# Nanobody mutants against a DUF1320 domain-containing protein

The target is a DUF1320 domain-containing protein from Pseudomonadaceae.

Target sequence: MSYATYQNYLDEFGTDDVPEDGESRIPRAIEKSSRLADSYIRAGGLATPLVDELAIGDIRGHVLDIARYYAWSDNPGDELRKRYEDATRWFEGLASGRNRLQTSEQSSVKTGFHNVRIIRS

Starting nanobody, numbered sequentially along the chain: EVQLVESGGGLVQPGGSLTLSCAASGFSISNYIMAWYRQAPGKKRELVAGILPKDFKTYMDSVKGRFTISRDNAKNSVYLQMNSLRAEDTAVYYCAAWSLKDIDDYDYWGQGTLVTVSS

Computed backbone of the complex, before any changes:
């Protein structure tokens, strides 16, 4: 149950942003980051896993920032730490109600009656 | 050394209550997601409740309104208050911790405490 793929990581950060062991570490990091996301999503009262593509789109960048931090955790540097902290704060905002996920219901209220996607479980 | 020790399990009648405790040592729980899992015979281990930093909480659907997770950072302990117990709540309950910081600092588990709900 991962909200991002290894290819998503490479597309986001480049093929040069792969640590030693990256073929093993990055999938594990994405899995761990996705489980963290699910914990915050559930704390915000939403069912997991997310299935609405707009909602997944809202979190994928944050999942990848956290995964990158995990993948480089031996020596992440200040930039990766700041991105990890920003992503974590964003997820805390989901749990507190400060942030909300886009959903097909909210974003399609004005667009018509077909192609409406509603995630509730 | 990291250690999680559960206590408070036992035999209880349906409709009864129990409080489970999990004492942690070797790390500070304030930097971890703490959770209770349970495993009934012949079933997969399942997440029951979780508590995140800043005390955000999550519950499986079947226990919402009956169970409450909490923690006391000063005592380095996590609790699960279980009310309105049902036969299907019978399981070994495990305390778990997983790190928010490091891919390799991950998934500590206690030995479990048995809860039996039987009329």
């Amino acid at each position: 149950m991962s909200y991002a793929t290894y290819q998503n990581y490479l597309d986001e950060f480049g093929t040069d942003d792969v640590p030693e062991d990256g073929e093993s570490r990055i999938p594990r990091a994405i899995e761990k980051s996705s489980r963290l996301a699910d914990s915050y999503i559930r704390a915000g009262g939403l069912a997991t896993p997310l299935v609405d593509e707009l909602a997944i789109g809202d979190i994928r960048g944050h999942v990848l920032d956290i995964a990158r931090y995990y993948a480089w955790s031996d020596n992440p540097g200040d930039e990766l730490r700041k991105r990890y902290e920003d992503a974590t704060r964003w997820f805390e905002g989901l749990a507190s109600g400060r942030n909300r996920l886009q959903t097909s219901e909210q974003s399609s209220v004005k667009t018509g009656f077909h192609n409406v996607r509603i995630i509730r479980s | 050394e990291v250690q999680l020790v559960e206590s408070g399990g036992g035999l209880v009648q349906p409709g009864g209550s129990l409080t489970l405790s999990c004492a942690a040592s070797g790390f500070s729980i304030s930097n971890y997601i703490m959770a209770w899992y349970r495993q009934a015979p012949g079933k997969k281990r399942e997440l029951v409740a979780g508590i995140l930093p800043k005390d955000f909480k999550t519950y499986m659907d079947s226990v919402k309104g009956r169970f409450t997770i909490s923690r006391d950072n000063a005592k380095n302990s996590v609790y699960l208050q279980m009310n309105s117990l049902r036969a299907e709540d019978t399981a070994v309950y495990y305390c778990a911790a997983w790190s928010l910081k490091d891919i390799d600092d991950y998934d500590y588990w206690g030995q479990g405490t048995l809860v039996t709900v039987s009329s």

All structures and mutational effects described here come from computation and interface scoring, with none measured by experiment.

1. T58D/D102S is superior to the starting nanobody by the score and becomes the parent. In CDR2, T58 hydrogen-bonds to target R42 and lies against it; aspartate keeps the packing and forms a salt bridge. In CDR3, S102 reproduces the hydrogen bonds of D102, a backbone bond with target K32 and another with target S73. The new charge pair is the likelier source of the gain, although the two mutations arrive together.

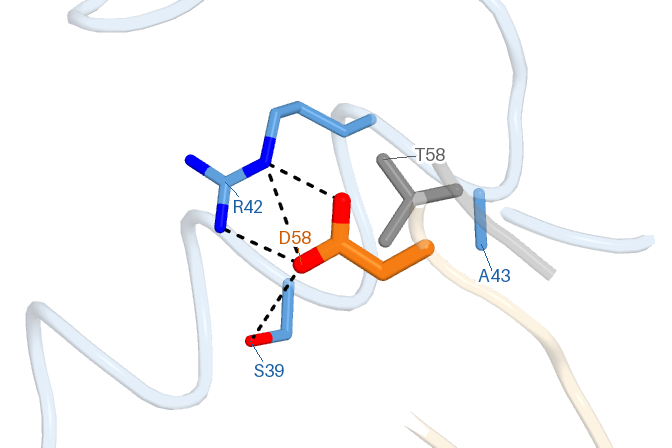
T58D beside target S39, R42 and A43, with the old side chain in gray, the new one in orange and target residues in blue. In every panel, a dashed line is a polar contact in that particular model; a bond that most other predictions lack is treated as absent in the text.

2. Y59W/I103Y is predicted to destabilize the complex relative to the parent. I103 in CDR3 nestles among target R25, R28, A29 and K32, whereas tyrosine keeps only R25 and adds a backbone hydrogen bond to target S73. Binder D105 gains a salt bridge with target R28, but S102 and D104 lose their links to target S73 and R25. W59 in CDR2 merely grazes target R42, so the disturbed CDR3 is the more plausible cause.

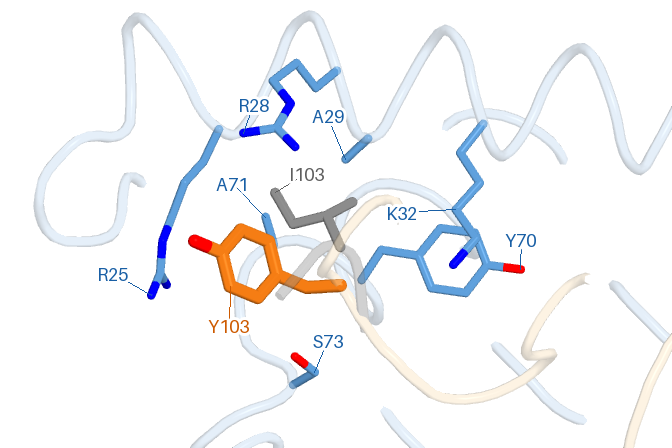
I103Y among target R25, R28, A29, K32, Y70 and S73.

3. L52W/F56L is far inferior by the score. In the parent these CDR2 residues cover neighboring patches, L52 on target S39 and Y40, and F56 on target E92, A95 and S96. The mutant cannot be placed reliably, so its contacts are unknown. An indole may be too bulky for the leucine site, but that cannot be separated from the loss of the ring at 56.

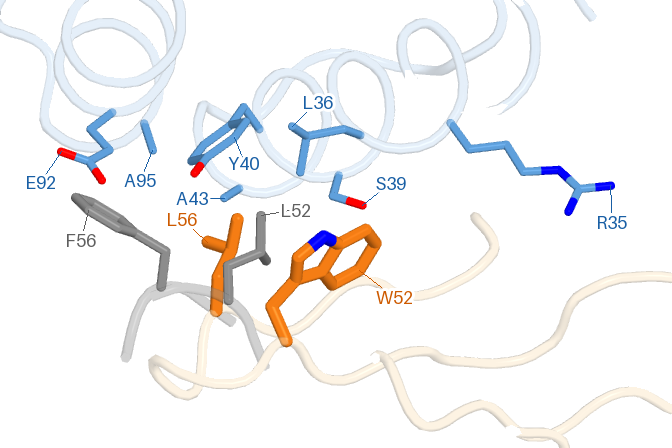
L52W and F56L with target S39, Y40, E92 and A95.

4. K57P/S102F/D104P is predicted to destabilize the complex greatly. K57 in CDR2 only brushes target A43, but S102 hydrogen-bonds to target K32 and S73, and D104 pairs with target R25. No dependable binding mode emerges for the mutant. Two prolines could distort the loops, while phenylalanine puts a large nonpolar group in a polar setting.

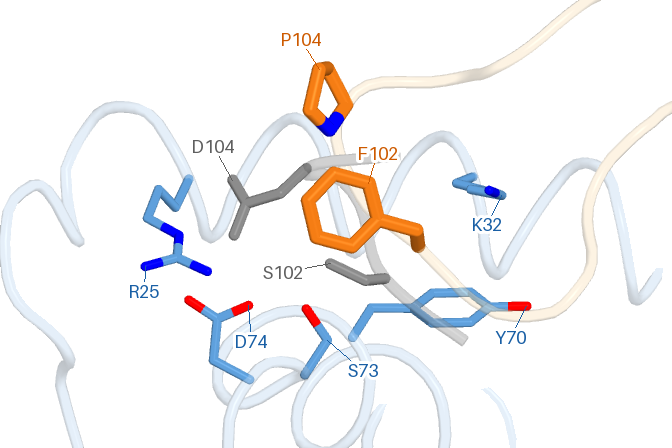
S102F and D104P near target R25, K32, S73 and D74.

5. By the score, K54H/D104H is far inferior to the parent. K54 in CDR2 packs against target E92 and forms a salt bridge with it, where histidine offers only a hydrogen bond. H104 trades the salt bridge with target R25 for a hydrogen bond to target D74, and S102 lets go of target S73. Histidine is mostly uncharged at neutral pH and probably substitutes poorly for these charged residues.

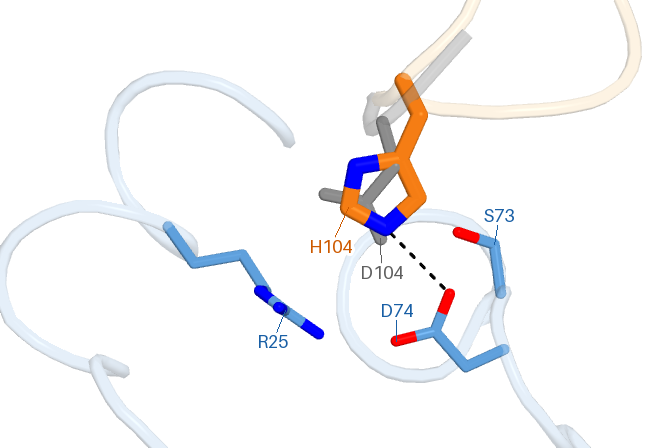
D104H with target R25, S73 and D74.

6. L52I/K101S is inferior by the score. I52 still rests on target S39 and Y40. In CDR3, K101 skims target Y69, Y70 and S73, and serine stays in marginal contact with the two tyrosines. Such small differences in contacts do not explain the loss.

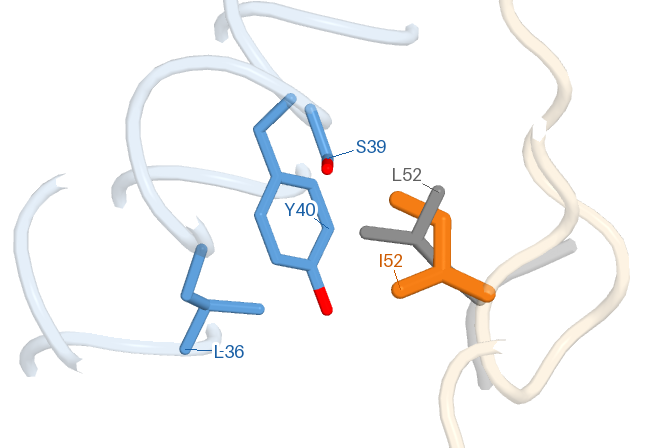
L52I against target L36, S39 and Y40.

7. F56W/I103W is predicted to be strongly destabilizing. Tryptophan replaces both F56, which lies on target E92, A95 and S96, and I103, which fits along the target helix from R25 to K32. The model finds no convincing placement for the mutant. Crowding at either site is a reasonable guess.

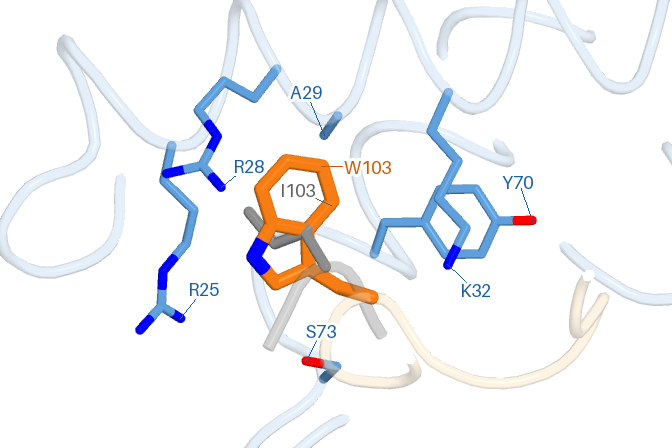
I103W among target R25, R28, A29, K32 and Y70.

8. L52W/W98D/D104Q is much inferior by the score. W52 stays on target S39 and Y40. In CDR3, W98 gives up its packing against target K32, R35 and L36, and the aspartate forms a salt bridge with K32. Q104 exchanges the salt bridge with target R25 for a backbone hydrogen bond to K32, while binder S99 and S102 lose their bonds to target K32 and S73, respectively. With so much rearranged, no single mutation can be blamed.

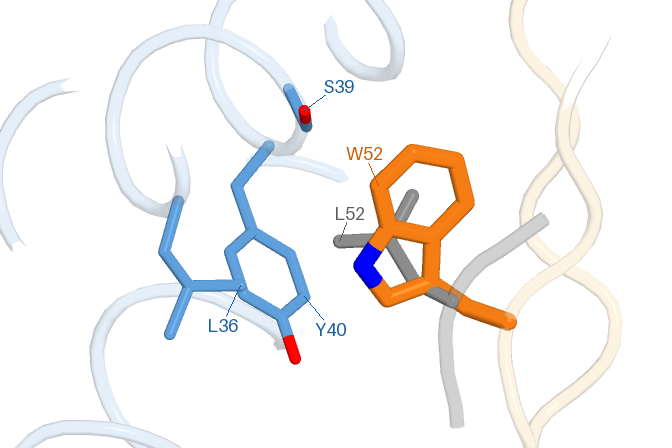
L52W beside target L36, S39 and Y40.

9. D58K alone is predicted to destabilize the complex severely. It replaces the carboxylate paired with target R42 by a longer, positively charged side chain, and the nanobody no longer adopts a well-defined position. Turning attraction into repulsion is the natural explanation, and it supports the idea that charge at 58 matters in the first mutant.

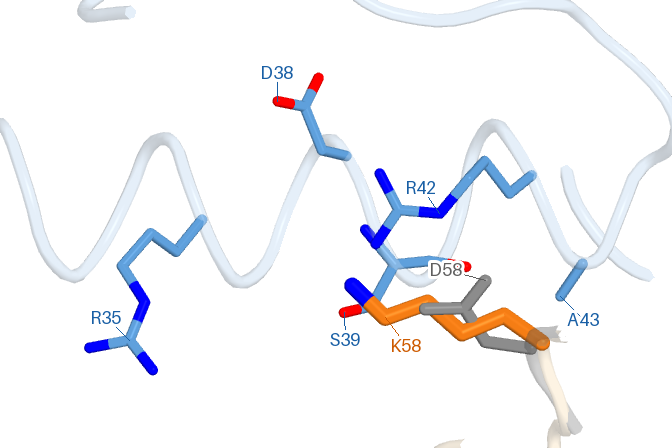
D58K laid onto the parent's pose, with target R35, D38, S39, R42 and A43.

10. I103M is about level with the parent by the score and is not carried forward. Methionine keeps the packing against target R25, R28 and A29 and touches target Y70 in place of K32. A flexible aliphatic chain apparently serves as well as isoleucine on this surface, where alanine and the hydrocarbon stems of the basic residues can provide nonpolar contact.

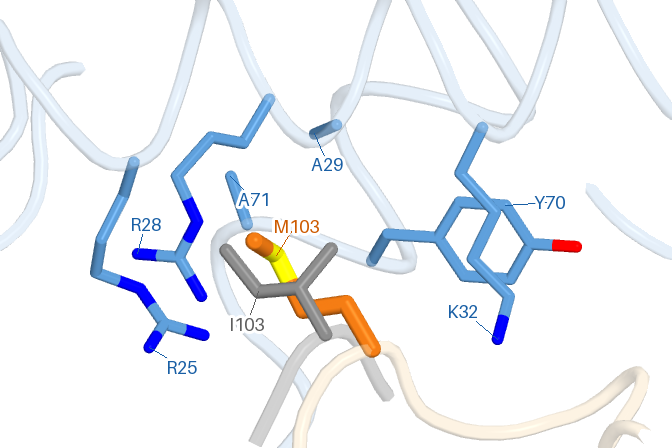
I103M with target R25, R28, A29, K32 and Y70.

11. L52I on its own is inferior by the score. Isoleucine retains target Y40 but here loses the contact that leucine makes with target S39. The mutation is therefore unfavorable even without the K101S that accompanies it in mutant 6. Because that mutant keeps both contacts, the underlying problem may be a subtler misfit of the β-branched side chain.

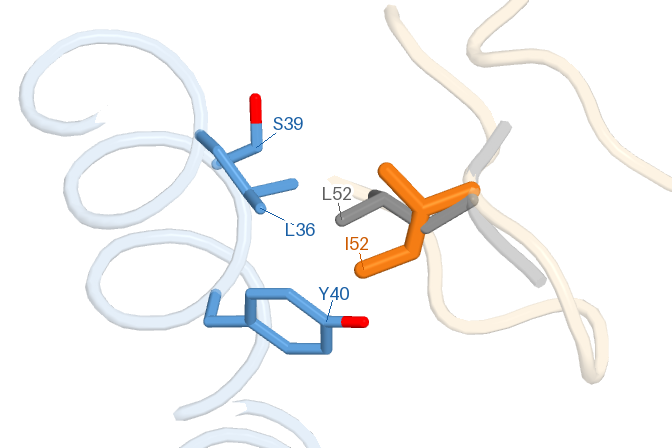
L52I next to target L36, S39 and Y40.

12. For L52Y/S99A, a large destabilization is predicted. The parent has L52 against target S39 and Y40 and a backbone hydrogen bond from S99 to target K32; the mutant's arrangement is too uncertain to read. Alanine can in principle keep a backbone bond, so suspicion falls on tyrosine, in line with the other replacements of L52.

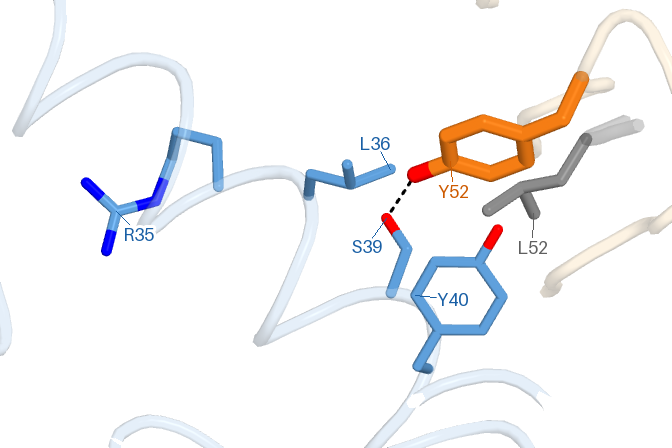
L52Y near target R35, L36, S39 and Y40.

13. I33L/K57Q/L100Y leaves the score essentially unchanged, and the parent stays. In CDR1, L33 loosens the packing that I33 has with target L36, while Q57 remains as peripheral as lysine. In CDR3, Y100 keeps target L36, adds packing against target Y70 and moves its backbone hydrogen bond from target Y84 to Y70. Binder D107 also gains a salt bridge with target K32. The gains and losses may cancel, or each may simply be small.

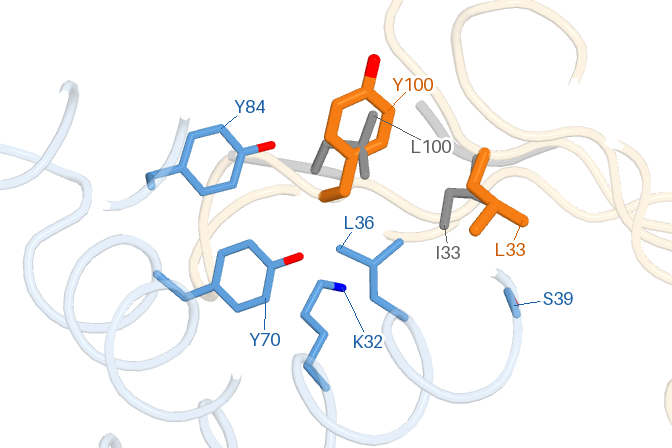
L100Y and I33L with target K32, L36, S39, Y70 and Y84.

14. F56I/W98Q/K101W is predicted to stabilize the complex and becomes the parent. I56 keeps target E92 and A95 and reaches target Y40 instead of S96. Q98 makes no persistent contact, giving up the tryptophan's packing on target K32, R35 and L36, whereas W101 settles against target Y84 in place of the lysine's glancing contacts. New nonpolar packing at 56, 101 or both plausibly accounts for the gain. In this combination, an aromatic residue at 98 is dispensable.

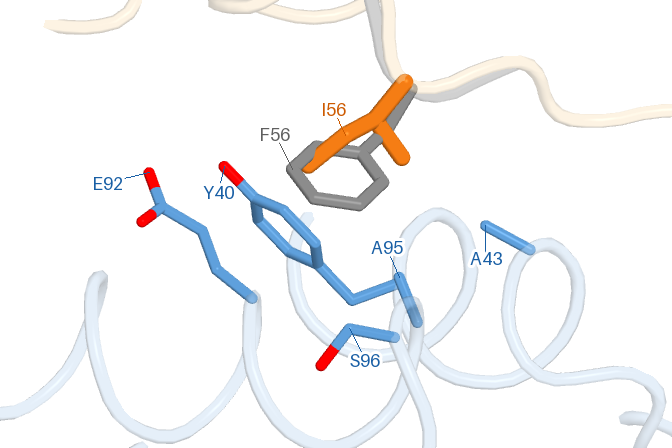
F56I among target Y40, A43, E92, A95 and S96.

15. I56T/D58S is far inferior to the new parent by the score. I56 covers target Y40, E92 and A95, and D58 now hydrogen-bonds to target S39 as well as pairing with target R42. The mutant yields no trustworthy model of the complex. Threonine offers less nonpolar surface and serine has no charge, so two CDR2 anchors are probably weakened at once.

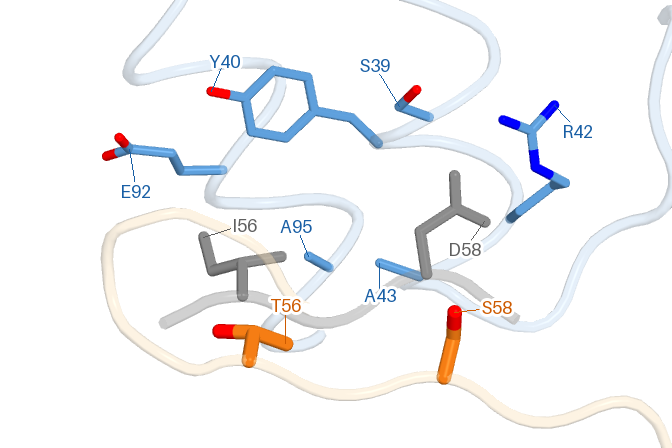
I56T and D58S with target S39, Y40, R42, E92 and A95.

16. S99R/W101G is predicted to destabilize the complex substantially. In the parent, S99 has a backbone hydrogen bond with target K32 and W101 leans on target Y84; the mutant's contacts cannot be assigned with confidence. Arginine would bring positive charge close to that lysine, while glycine removes the indole and may loosen CDR3.

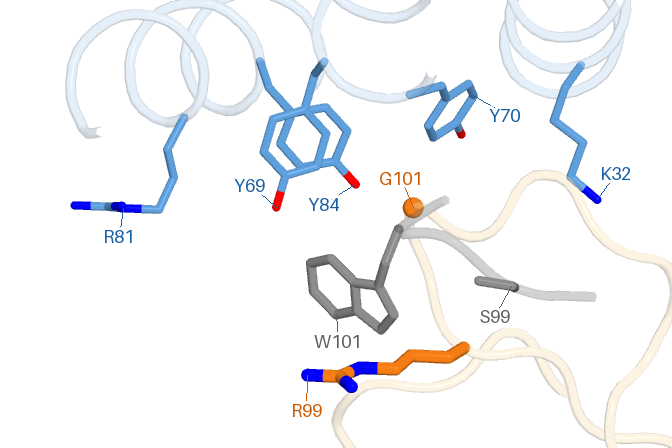
W101G and S99R near target K32, Y69, Y70, R81 and Y84.

17. I103R/D107G is inferior by the score. R103 leaves the isoleucine's site among target R25, R28, A29, K32 and Y70 for the target's S73 and D74. It forms a salt bridge with D74 but lies close to the like charge of R25. G107 loses the salt bridge to target K32, binder D104 loses its own to R25, and both S102 and D104 release target S73. One new ion pair seems insufficient to repay these losses.

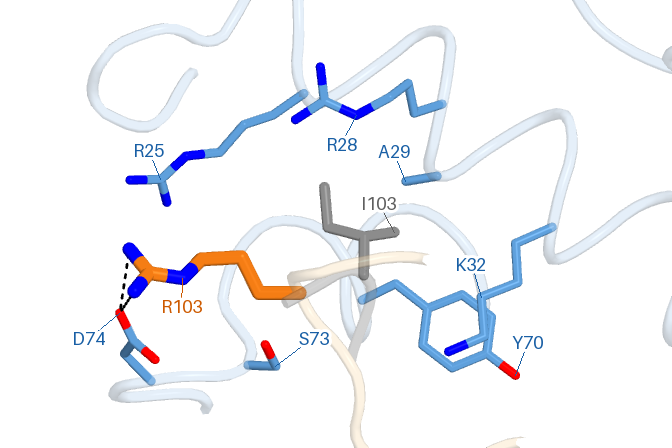
I103R with target R25, R28, K32, Y70, S73 and D74.

18. Q98D is superior by the score and becomes the parent. Where glutamine has no stable partner, aspartate forms a salt bridge with target K32. Other CDR3 contacts shift too: D104 switches from target R25 to R28 and gains a backbone hydrogen bond to K32, D105 pairs with target R35, and the bonds from S102 and D104 to target S73 disappear. The gain belongs to this one mutation, probably through a better charge match with the basic helix. D98 also occurs in mutant 8, which suggests that the loss there comes from its companion mutations or the different background.

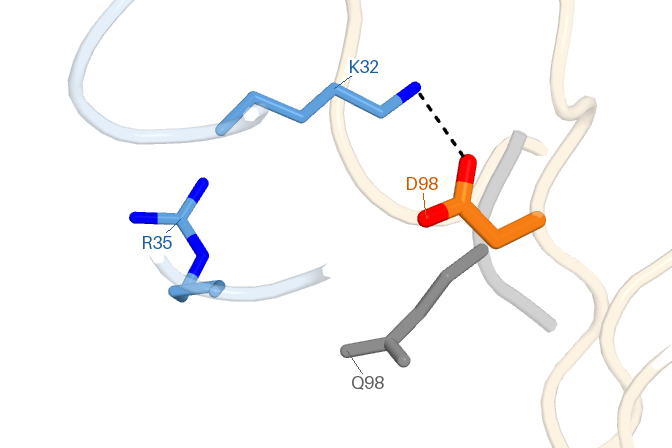
Q98D beside target K32 and R35.

19. D58P/S99A/D105I is predicted to be heavily destabilizing. P58 packs against target S39, R42 and A43 but lacks the aspartate's hydrogen bond and salt bridge, and binder M60 loses contact with R42. I105 gives up the salt bridge with target R35 and only grazes target K32, while D104 swings back from target R28 to R25. A99 preserves the backbone bond to K32, so removal of the two carboxylates is the likeliest cause.

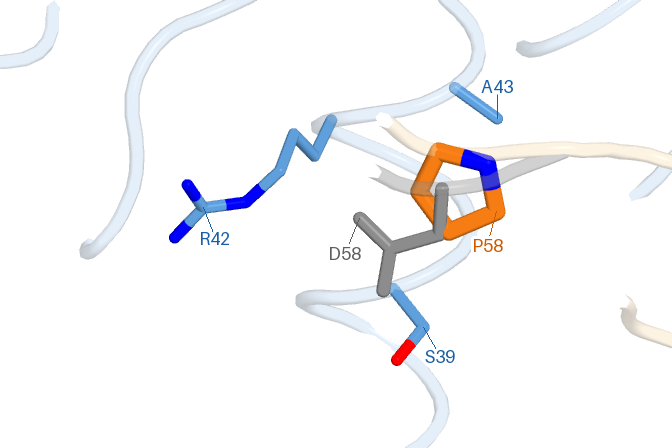
D58P against target S39, R42 and A43.

The best design overall is mutant 18, which carries F56I/T58D/W98D/K101W/D102S relative to the start. It is far superior to the starting nanobody by the score, and its interface is predicted with confidence.

Final sequence: EVQLVESGGGLVQPGGSLTLSCAASGFSISNYIMAWYRQAPGKKRELVAGILPKDIKDYMDSVKGRFTISRDNAKNSVYLQMNSLRAEDTAVYYCAADSLWSIDDYDYWGQGTLVTVSS

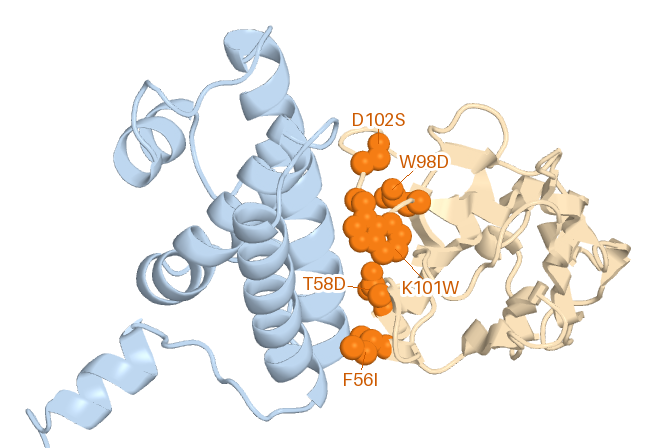
The final complex, with the target in pale blue, the nanobody in pale orange and side chains that differ from the start as orange spheres.

The predictions favor a binder that sets acidic side chains against the target's basic helical face. D58 pairs with target R42 and D98 with target K32, and both positions have support from single mutations. D104 and D105 extend the pattern to target R28 and R35, while K54 supplies the opposite charge for target E92, though the evidence for these comes from combined mutations.

Around these charges, the predictions favor medium-sized aliphatic residues: leucine at 52 on target S39 and Y40, isoleucine at 56 on target Y40, E92 and A95, and isoleucine or methionine at 103 among target R25, R28, A29 and Y70. W101 rests on target Y69 in the final model, although neither its contribution nor that of I56 is isolated. CDR3 is further held by backbone hydrogen bonds, from the small residues S99 and S102 to target K32 and from L100 to target Y70 and Y84.

The clearest things to avoid, by these predictions, are a positive charge at 58 and even the conservative exchange of L52 for isoleucine. Combinations that put aromatic residues at 52 or 103, arginine at 99 or 103, or proline in the contacting loops are also disfavored, as are those that strip the carboxylates from 58, 104 or 105.